# Designing a minibinder for Bacillus ComK

The target is the Bacillus competence protein ComK: MEQTTSSYLSSILINTKRKIEKKIIMMEVMNDYLMDTSTYALLPYFHERYQTEIIDEDGIYYSEERPEEILRLSYLTYGASYEGRRDSVIYMTNYVQKTPILTFQEEKVISIPTHSPDHMDCAWIMYHQIRQLVPTNRNSCIIKLRNYTEIEVQASHQTMKQQMQKAGQTLDPGTGCPIYLL

Starting binder: MDLELVEEIVKILLEEEGKSAEEIAEIMERRFKEKGLSKIERRYYRHYIRKTLKKKARELGRDYKEIRYKFLR

Predicted complex (target, then binder):
């Protein structure tokens, strides 16, 4: 009796764990993802198969493509290369390091890199989707997004503050000039 | 872009019952092949199909997330 009851309870517990684990580790995959105005962030993801964790308004997706590859393919689809967009921002602002990229000019959407684009830890964050920066340690920062998702990037709070300032000036380089000079 | 193709595929996705994600993917890829779309063009079409589906599902009070699982493979 007791052994039979114990087996029954163990079976229920195992099945409950399996349902929870299946729900928790189920990954939504989108290997053909392109950035648009619903994109919040492209995060490097260190997995045997997936290279990017995508934070989108509609959910979290995973891709086998690297963050930079998704970004470059998106820009080609919209008719201008990543390099052309970067050169434009450098011309307007003279920001040559970790250059923000004007992704959707008419919508004023700017992508902020956390590192040089070829860096393994480089994440790309949409400037207007950032709600708050929270320091965690010397080399990392938590970014609170408008959809209440929190992400951790391997760049300091100070670095991310600088990236925010660059993005703001990229959107409005003319108003970055002191009014007092008029 | 051929907006009629996008709308046709979205209509199929909204009206589909019983078709698997694999069956829908095969229908889409066949139509892309018939149109002679390049790899880049197919990626662009899939993106616009997803956006159009989201818009239409919201207008119809349908659950976009339930429909998109057929599409995300």
């Amino acid at each position: 009796m007791e052994q039979t009851t114990s087996s029954y309870l163990s079976s229920i517990l195992i099945n409950t764990k399996r349902k929870i684990e299946k729900k928790i580790i189920m990954m939504e995959v989108m290997n053909d993802y392109l950035m648009d105005t619903s994109t919040y962030a492209l995060l490097p993801y260190f997995h045997e198969r997936y290279q990017t964790e995508i934070i989108d308004e509609d959910g979290i997706y995973y891709s086998e493509e690297r963050p930079e590859e998704i970004l470059r393919l998106s820009y080609l689809t919209y008719g201008a290369s990543y390099e052309g967009r970067r050169d434009s921002v450098i011309y307007m602002t003279n920001y040559v390091q970790k250059t923000p990229i004007l992704t959707f000019q008419e919508e004023k959407v700017i992508s902020i890199p956390t590192h040089s684009p070829d860096h393994m830890d480089c994440a790309w964050i949409m400037y207007h989707q950032i709600r708050q920066l929270v320091p965690t340690n010397r080399n990392s920062c938590i970014i609170k997004l408008r959809n209440y998702t929190e992400i951790e990037v391997q760049a300091s709070h100070q670095t991310m503050k600088q990236q925010m300032q660059k993005a703001g000036q990229t959107l409005d380089p003319g108003t970055g000039c002191p009014i007092y000079l008029l | 872009m051929d907006l009629e193709l996008v709308e046709e595929i979205v209509k199929i996705l909204l009206e589909e019952e019983g078709k698997s994600a694999e069956e829908i993917a095969e229908i889409m890829e066949r139509r892309f092949k018939e149109k002679g779309l390049s790899k880049i063009e197919r990626r662009y079409y899939r993106h616009y199909i997803r956006k159009t589906l989201k818009k239409k599902a919201r207008e119809l009070g349908r659950d976009y997330k339930e429909i998109r699982y057929k599409f995300l493979r």

All structures and outcomes here are computed predictions, untested by experiment.

## Step 1

Problem: Binder Ile40 grazes target Thr77. Binder Arg43 hydrogen-bonds to the backbone of target Asp32 and Tyr33, rests against Asp32, Leu34 and Leu73, and salt-bridges Glu65. What does I40R/R43E do?

Solution: Predicted binding is sharply reduced, and no reliable pose emerges. Glutamate near the target's acids probably meets repulsion, though either swap could contribute.

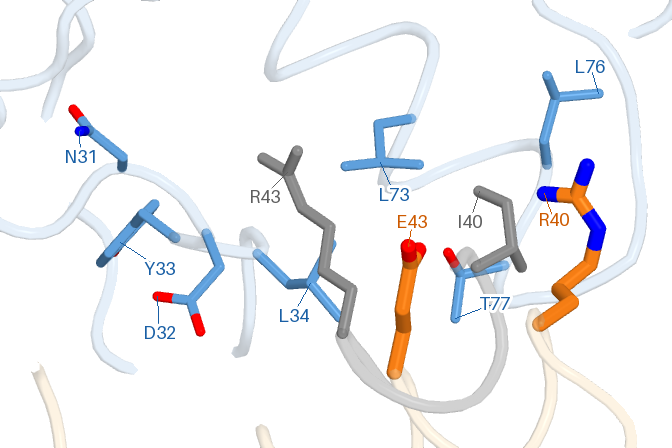
I40R/R43E near target Asp32, Leu34 and Thr77, with old side chains gray, new ones orange and target residues blue. In every panel, a dashed line is a polar contact in that particular model; the text counts only contacts that most of the models share.

## Step 2

Problem: Binder Arg68 salt-bridges target Glu28 and hydrogen-bonds to Tyr61 and the Asp58 backbone. How does R43H/R68Y, replacing both this arginine and Arg43, fare?

Solution: The calculation strongly disfavors it, again finding no trustworthy pose. Neither ring offers arginine's dependable positive charge, a plausible cause.

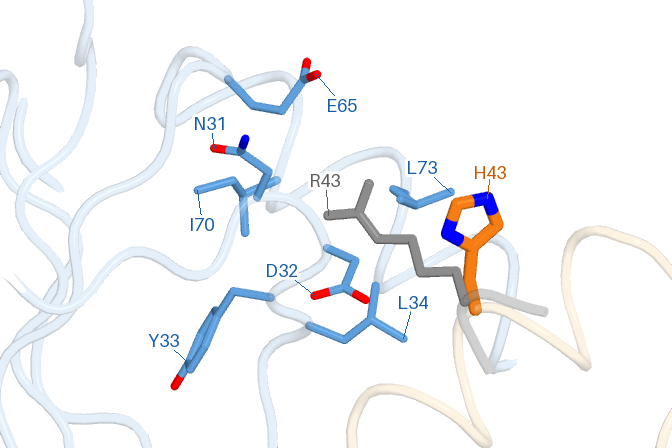
R43H near target Asp32, Leu34 and Glu65.

## Step 3

Problem: Binder Ile40 only brushes target Thr77. What happens with its isomer, in I40L?

Solution: Predicted binding is greatly improved, and this becomes the working design. Leu40 lightly touches target Leu73 and Leu76. Leucine may suit both the binder's helix and this hydrophobic patch, although such faint contacts hardly explain the gain's size.

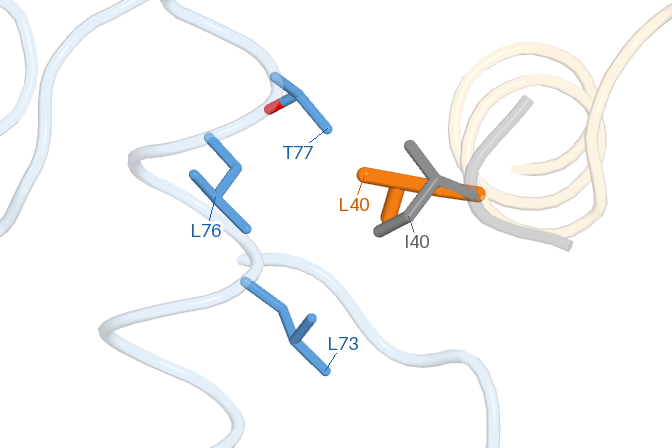
I40L beside target Leu73, Leu76 and Thr77.

## Step 4

Problem: Binder Lys51 now skims target Asp36, while Arg68 holds Glu28 and Tyr61. What follows from K51A/R68H?

Solution: The pair ranks lower. Ala51 still skims Asp36, but His68 has no lasting partner, and binder Lys54 loses target Glu57. Removing positive charges from an acidic surface probably outweighs new packing elsewhere.

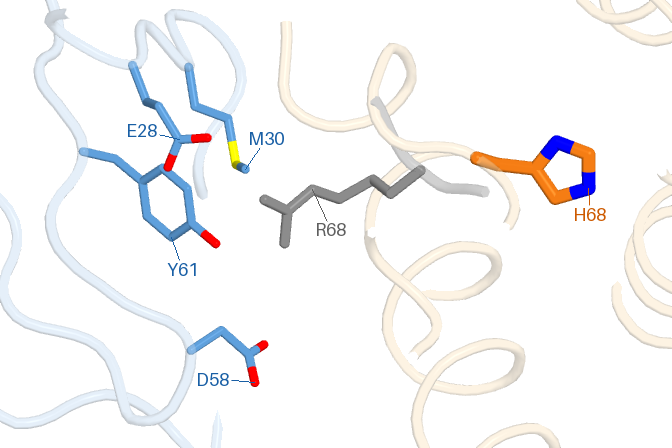
R68H near target Glu28, Asp58 and Tyr61.

## Step 5

Problem: Binder Tyr64 makes only glancing contact with target Asp58. How does Y64N compare?

Solution: It is predicted to destabilize the complex severely. Asn64 makes no stable contact, the pose shifts, and binder Lys54 loses its salt bridges to target Glu57 and Asp58. The ring may help position the binder's helices.

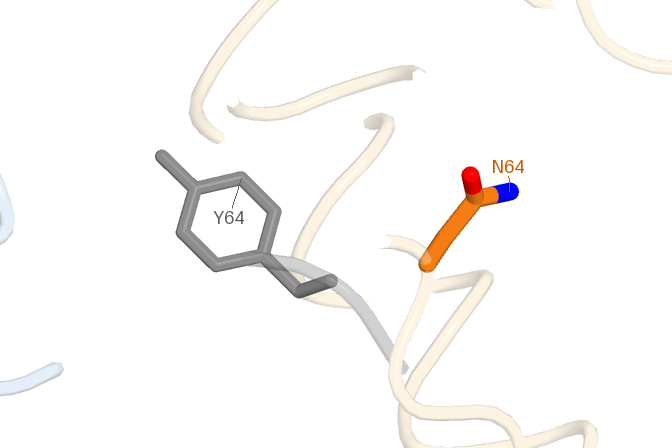
Y64N, with the old binder overlaid on the new pose.

## Step 6

Problem: Binder Arg68 pairs with target Glu28 and both hydrogen-bonds to and lies against Tyr61. What does R68Y do alone?

Solution: Predicted binding is heavily reduced. Tyr68 finds no lasting partner, the binder moves, and its Lys54 salt bridges break. Arginine's charge and reach apparently secure this edge of the interface.

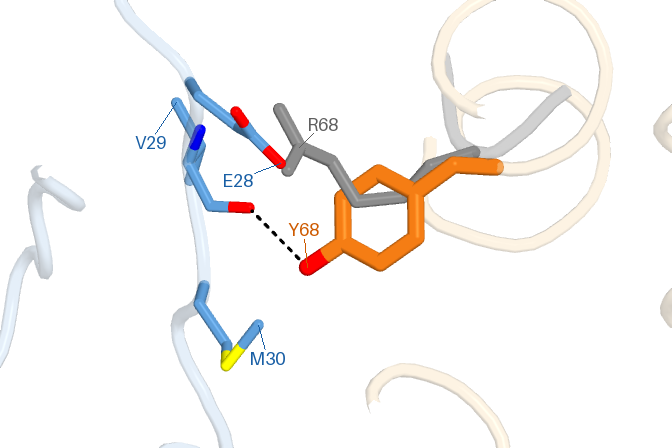
R68Y near target Glu28, Val29 and Met30, with the old binder overlaid on the new pose.

## Step 7

Problem: Neither binder Leu3, in the first helix, nor Tyr48, in the third, consistently touches the target. What comes of L3Q/Y48V?

Solution: The calculation favors it, making it the working design. Neither new residue engages the target, but binder Tyr44 gains packing on target Leu34 while binder Lys65 releases Asp58. The benefit is presumably indirect and cannot be assigned to either swap.

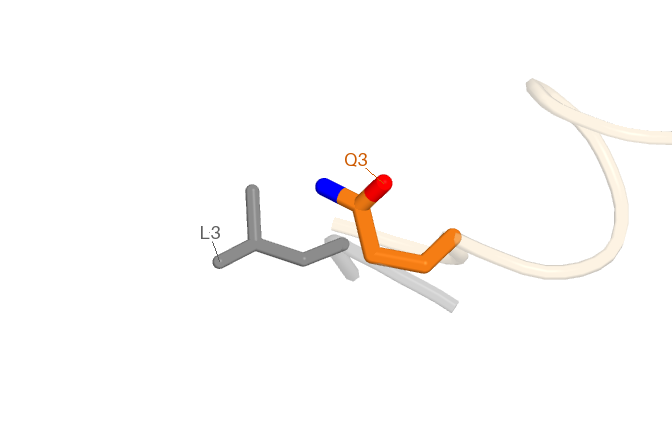
L3Q, with no target residue close enough to draw.

## Step 8

Problem: Binder Arg43 still links the target's Asp32–Leu34 loop with Glu65 and Leu73. What is the effect of R43E by itself?

Solution: It ranks far lower, with no dependable pose. This charge reversal is damaging without any swap at position 40, probably because it turns attraction to target Asp32 and Glu65 into repulsion.

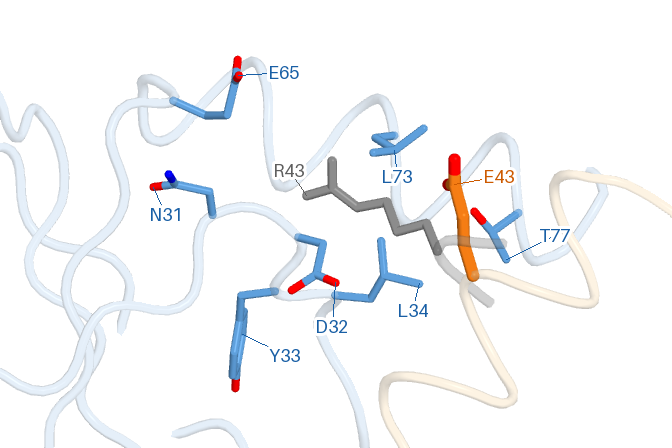
R43E near target Asp32, Leu34, Glu65 and Leu73.

## Step 9

Problem: Binder Leu40 rests on target Leu76, and binder Arg73 grazes Met27. Where does L40Y/R73Q rank?

Solution: Predicted binding is essentially unchanged, so the working design stays. Tyr40 leans on target Leu73 instead, and Gln73 has no regular partner. One hydrophobic contact may simply substitute for another.

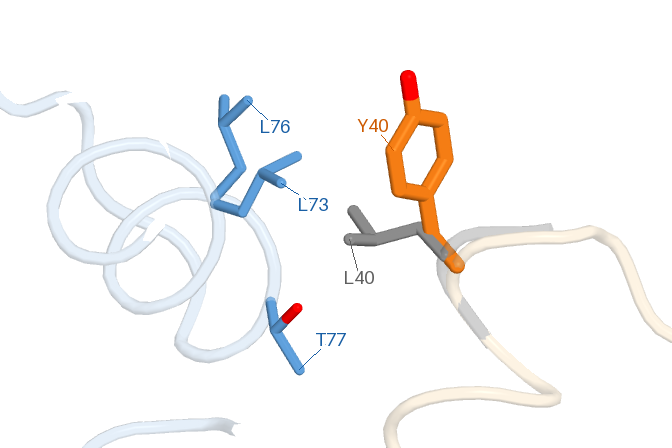
L40Y beside target Leu73, Leu76 and Thr77.

## Step 10

Problem: Binder Tyr44 covers target Leu34 and Thr77, while binder Tyr69 lies against Met26. What does Y44N/Y69N bring?

Solution: The pair is predicted to diminish binding. Asn44 keeps only Thr77, and Asn69 hydrogen-bonds to target Glu28. That bond may not repay the lost nonpolar packing.

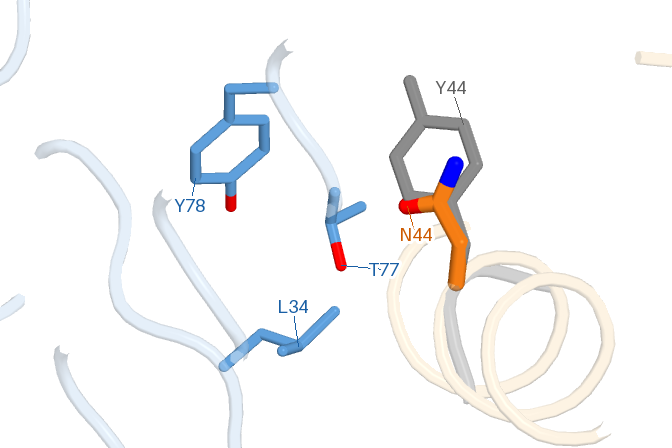
Y44N near target Leu34, Thr77 and Tyr78.

## Step 11

Problem: With binder Leu40 sitting against target Leu76, how does L40E fare?

Solution: The calculation disfavors it. Glu40 makes no persistent contact, likely because a carboxylate prefers water to the target's leucines.

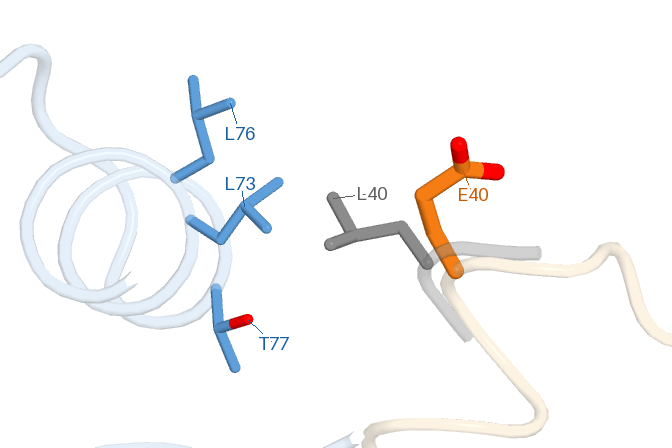
L40E beside target Leu73, Leu76 and Thr77.

## Step 12

Problem: Binder Lys54 salt-bridges target Glu57 and Asp58, and Arg68 engages Glu28 and Tyr61. What results from K54Y/R68I?

Solution: Predicted binding is reduced. Tyr54 lies against both acids without balancing their charge, and Ile68 loses contact. Binder Arg50 switches from target Asp32 to Asp58, and binder Lys51 reaches Asp56, but these new pairings apparently cannot compensate.

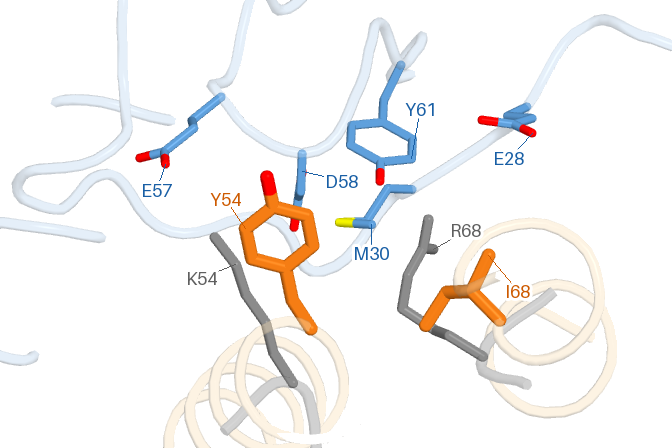
K54Y/R68I near target Glu28, Glu57, Asp58 and Tyr61.

## Step 13

Problem: Binder Tyr44 contacts target Leu34 and Thr77, whereas Ile49 has no regular target partner. What does Y44L/I49M do?

Solution: It is predicted to boost binding and becomes the working design. Leu44 nestles against target Thr77 and Tyr78, while Met49 stays off the interface. The pose shifts: binder Arg68 gains a hydrogen bond to the target's Asp58 backbone and binder Leu72 meets Glu28, though Arg43 loses its bond to the Asp32 backbone. Leucine may fit the target helix better, but neither swap is tested alone.

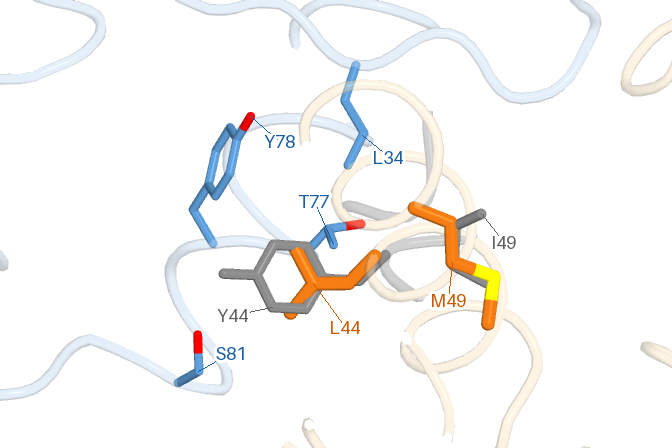
Y44L/I49M, with target Leu34, Thr77, Tyr78 and Ser81.

## Step 14

Problem: Binder Ser20 sits in a loop off the interface, and Arg46 salt-bridges target Asp32. How does S20T/R46K compare?

Solution: It ranks about level and is not carried forward. Thr20 stays out of contact and Lys46 preserves the salt bridge, suggesting that either positive side chain serves.

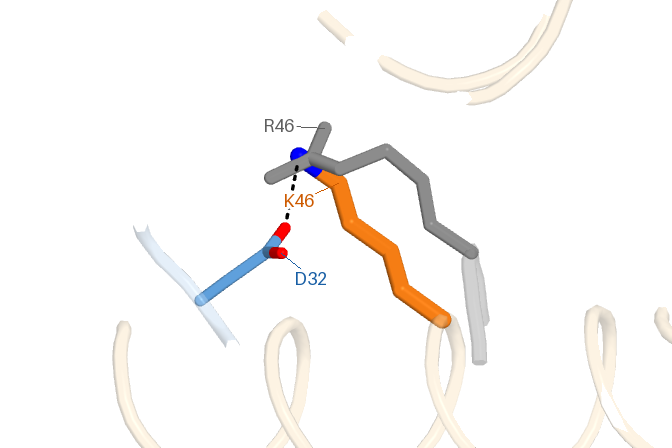
R46K beside target Asp32.

## Step 15

Problem: Binder Arg62, in a loop, and Tyr69, in the fourth helix, now lack consistent target contacts. What follows from R62I/Y69S?

Solution: The pair is predicted to destabilize the complex greatly. Neither replacement engages the target, yet the pose shifts, separating binder Lys54 from target Glu57 and binder Leu72 from Glu28. Direct contacts at the swapped positions do not explain this.

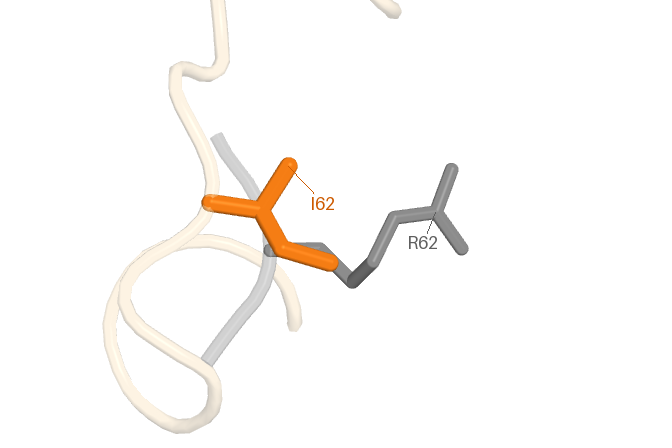
R62I, with the old binder overlaid on the new pose.

## Step 16

Problem: Binder Glu66, like Tyr69, has no lasting target partner. What happens with E66K/Y69S?

Solution: The design ranks much lower. Lys66 makes no stable contact and Ser69 brushes target Glu28, while the binder shifts and its Leu44 leaves target Tyr78. The charge reversal might disturb the binder's own helices.

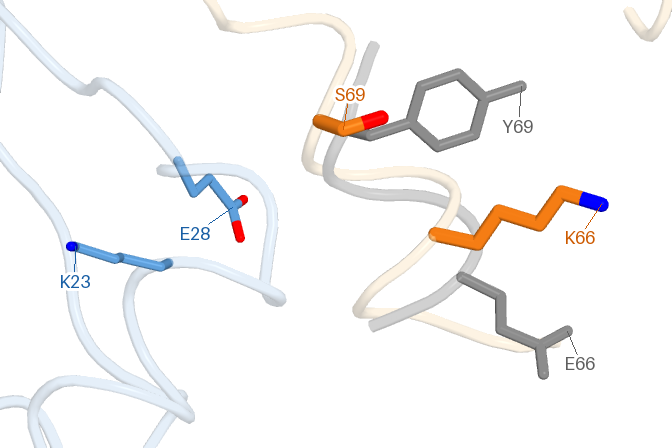
E66K/Y69S near target Lys23 and Glu28.

## Step 17

Problem: Binder Tyr69 remains without a regular target contact. What does Y69S do alone?

Solution: Predicted binding is about the same, and the working design stands. Ser69 also stays off the target. The losses in steps 15 and 16 therefore probably stem from R62I and E66K, alone or in combination with Y69S.

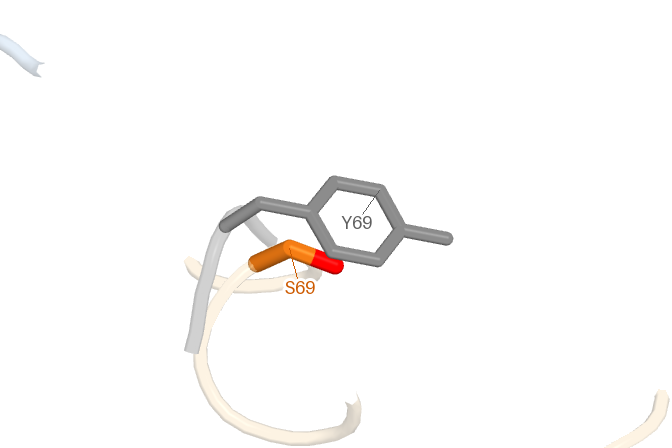
Y69S, with no target residue close enough to draw.

## What the predictions favor

The best design comes from step 13 and carries L3Q/I40L/Y44L/Y48V/I49M. It ranks far above the start, with a confidently predicted interface.

Final binder: MDQELVEEIVKILLEEEGKSAEEIAEIMERRFKEKGLSKLERRLYRHVMRKTLKKKARELGRDYKEIRYKFLR

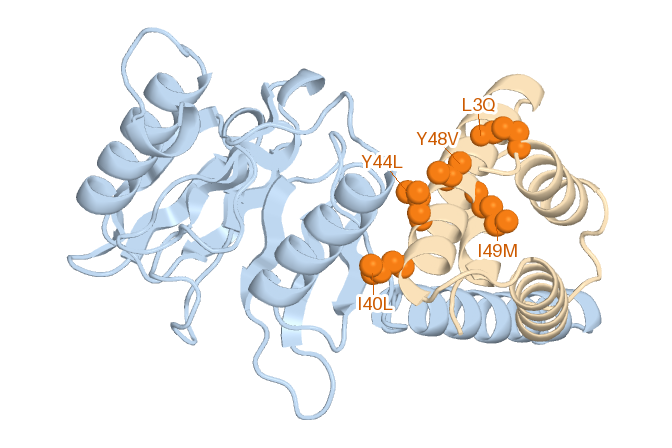
The final complex, with the target pale blue, the binder pale orange and changed side chains as orange spheres.

The predictions favor positive side chains facing ComK's acidic loops. Binder Arg43, reaching target Glu65 and the Tyr33 backbone, and Arg68, reaching Glu28, Asp58 and Tyr61, appear central: every design replacing either ranks lower. Binder Arg50 and an arginine or lysine at 46 pair with target Asp32, Lys51 with Asp36, and Lys54 with Glu57 and Asp58. Binder His47 adds hydrogen bonds to target Asp36 and Tyr78.

Against the target helix bearing Leu76, Thr77 and Tyr78, the calculation prefers hydrophobic side chains, with leucine at binder positions 40 and 44. Tyrosine also seems tolerated at 40.

The predictions argue against glutamate at binder positions 40 and 43, and against trading Tyr64 for asparagine. Binder Arg62 and Glu66 seem worth keeping too, despite their lack of direct target contacts.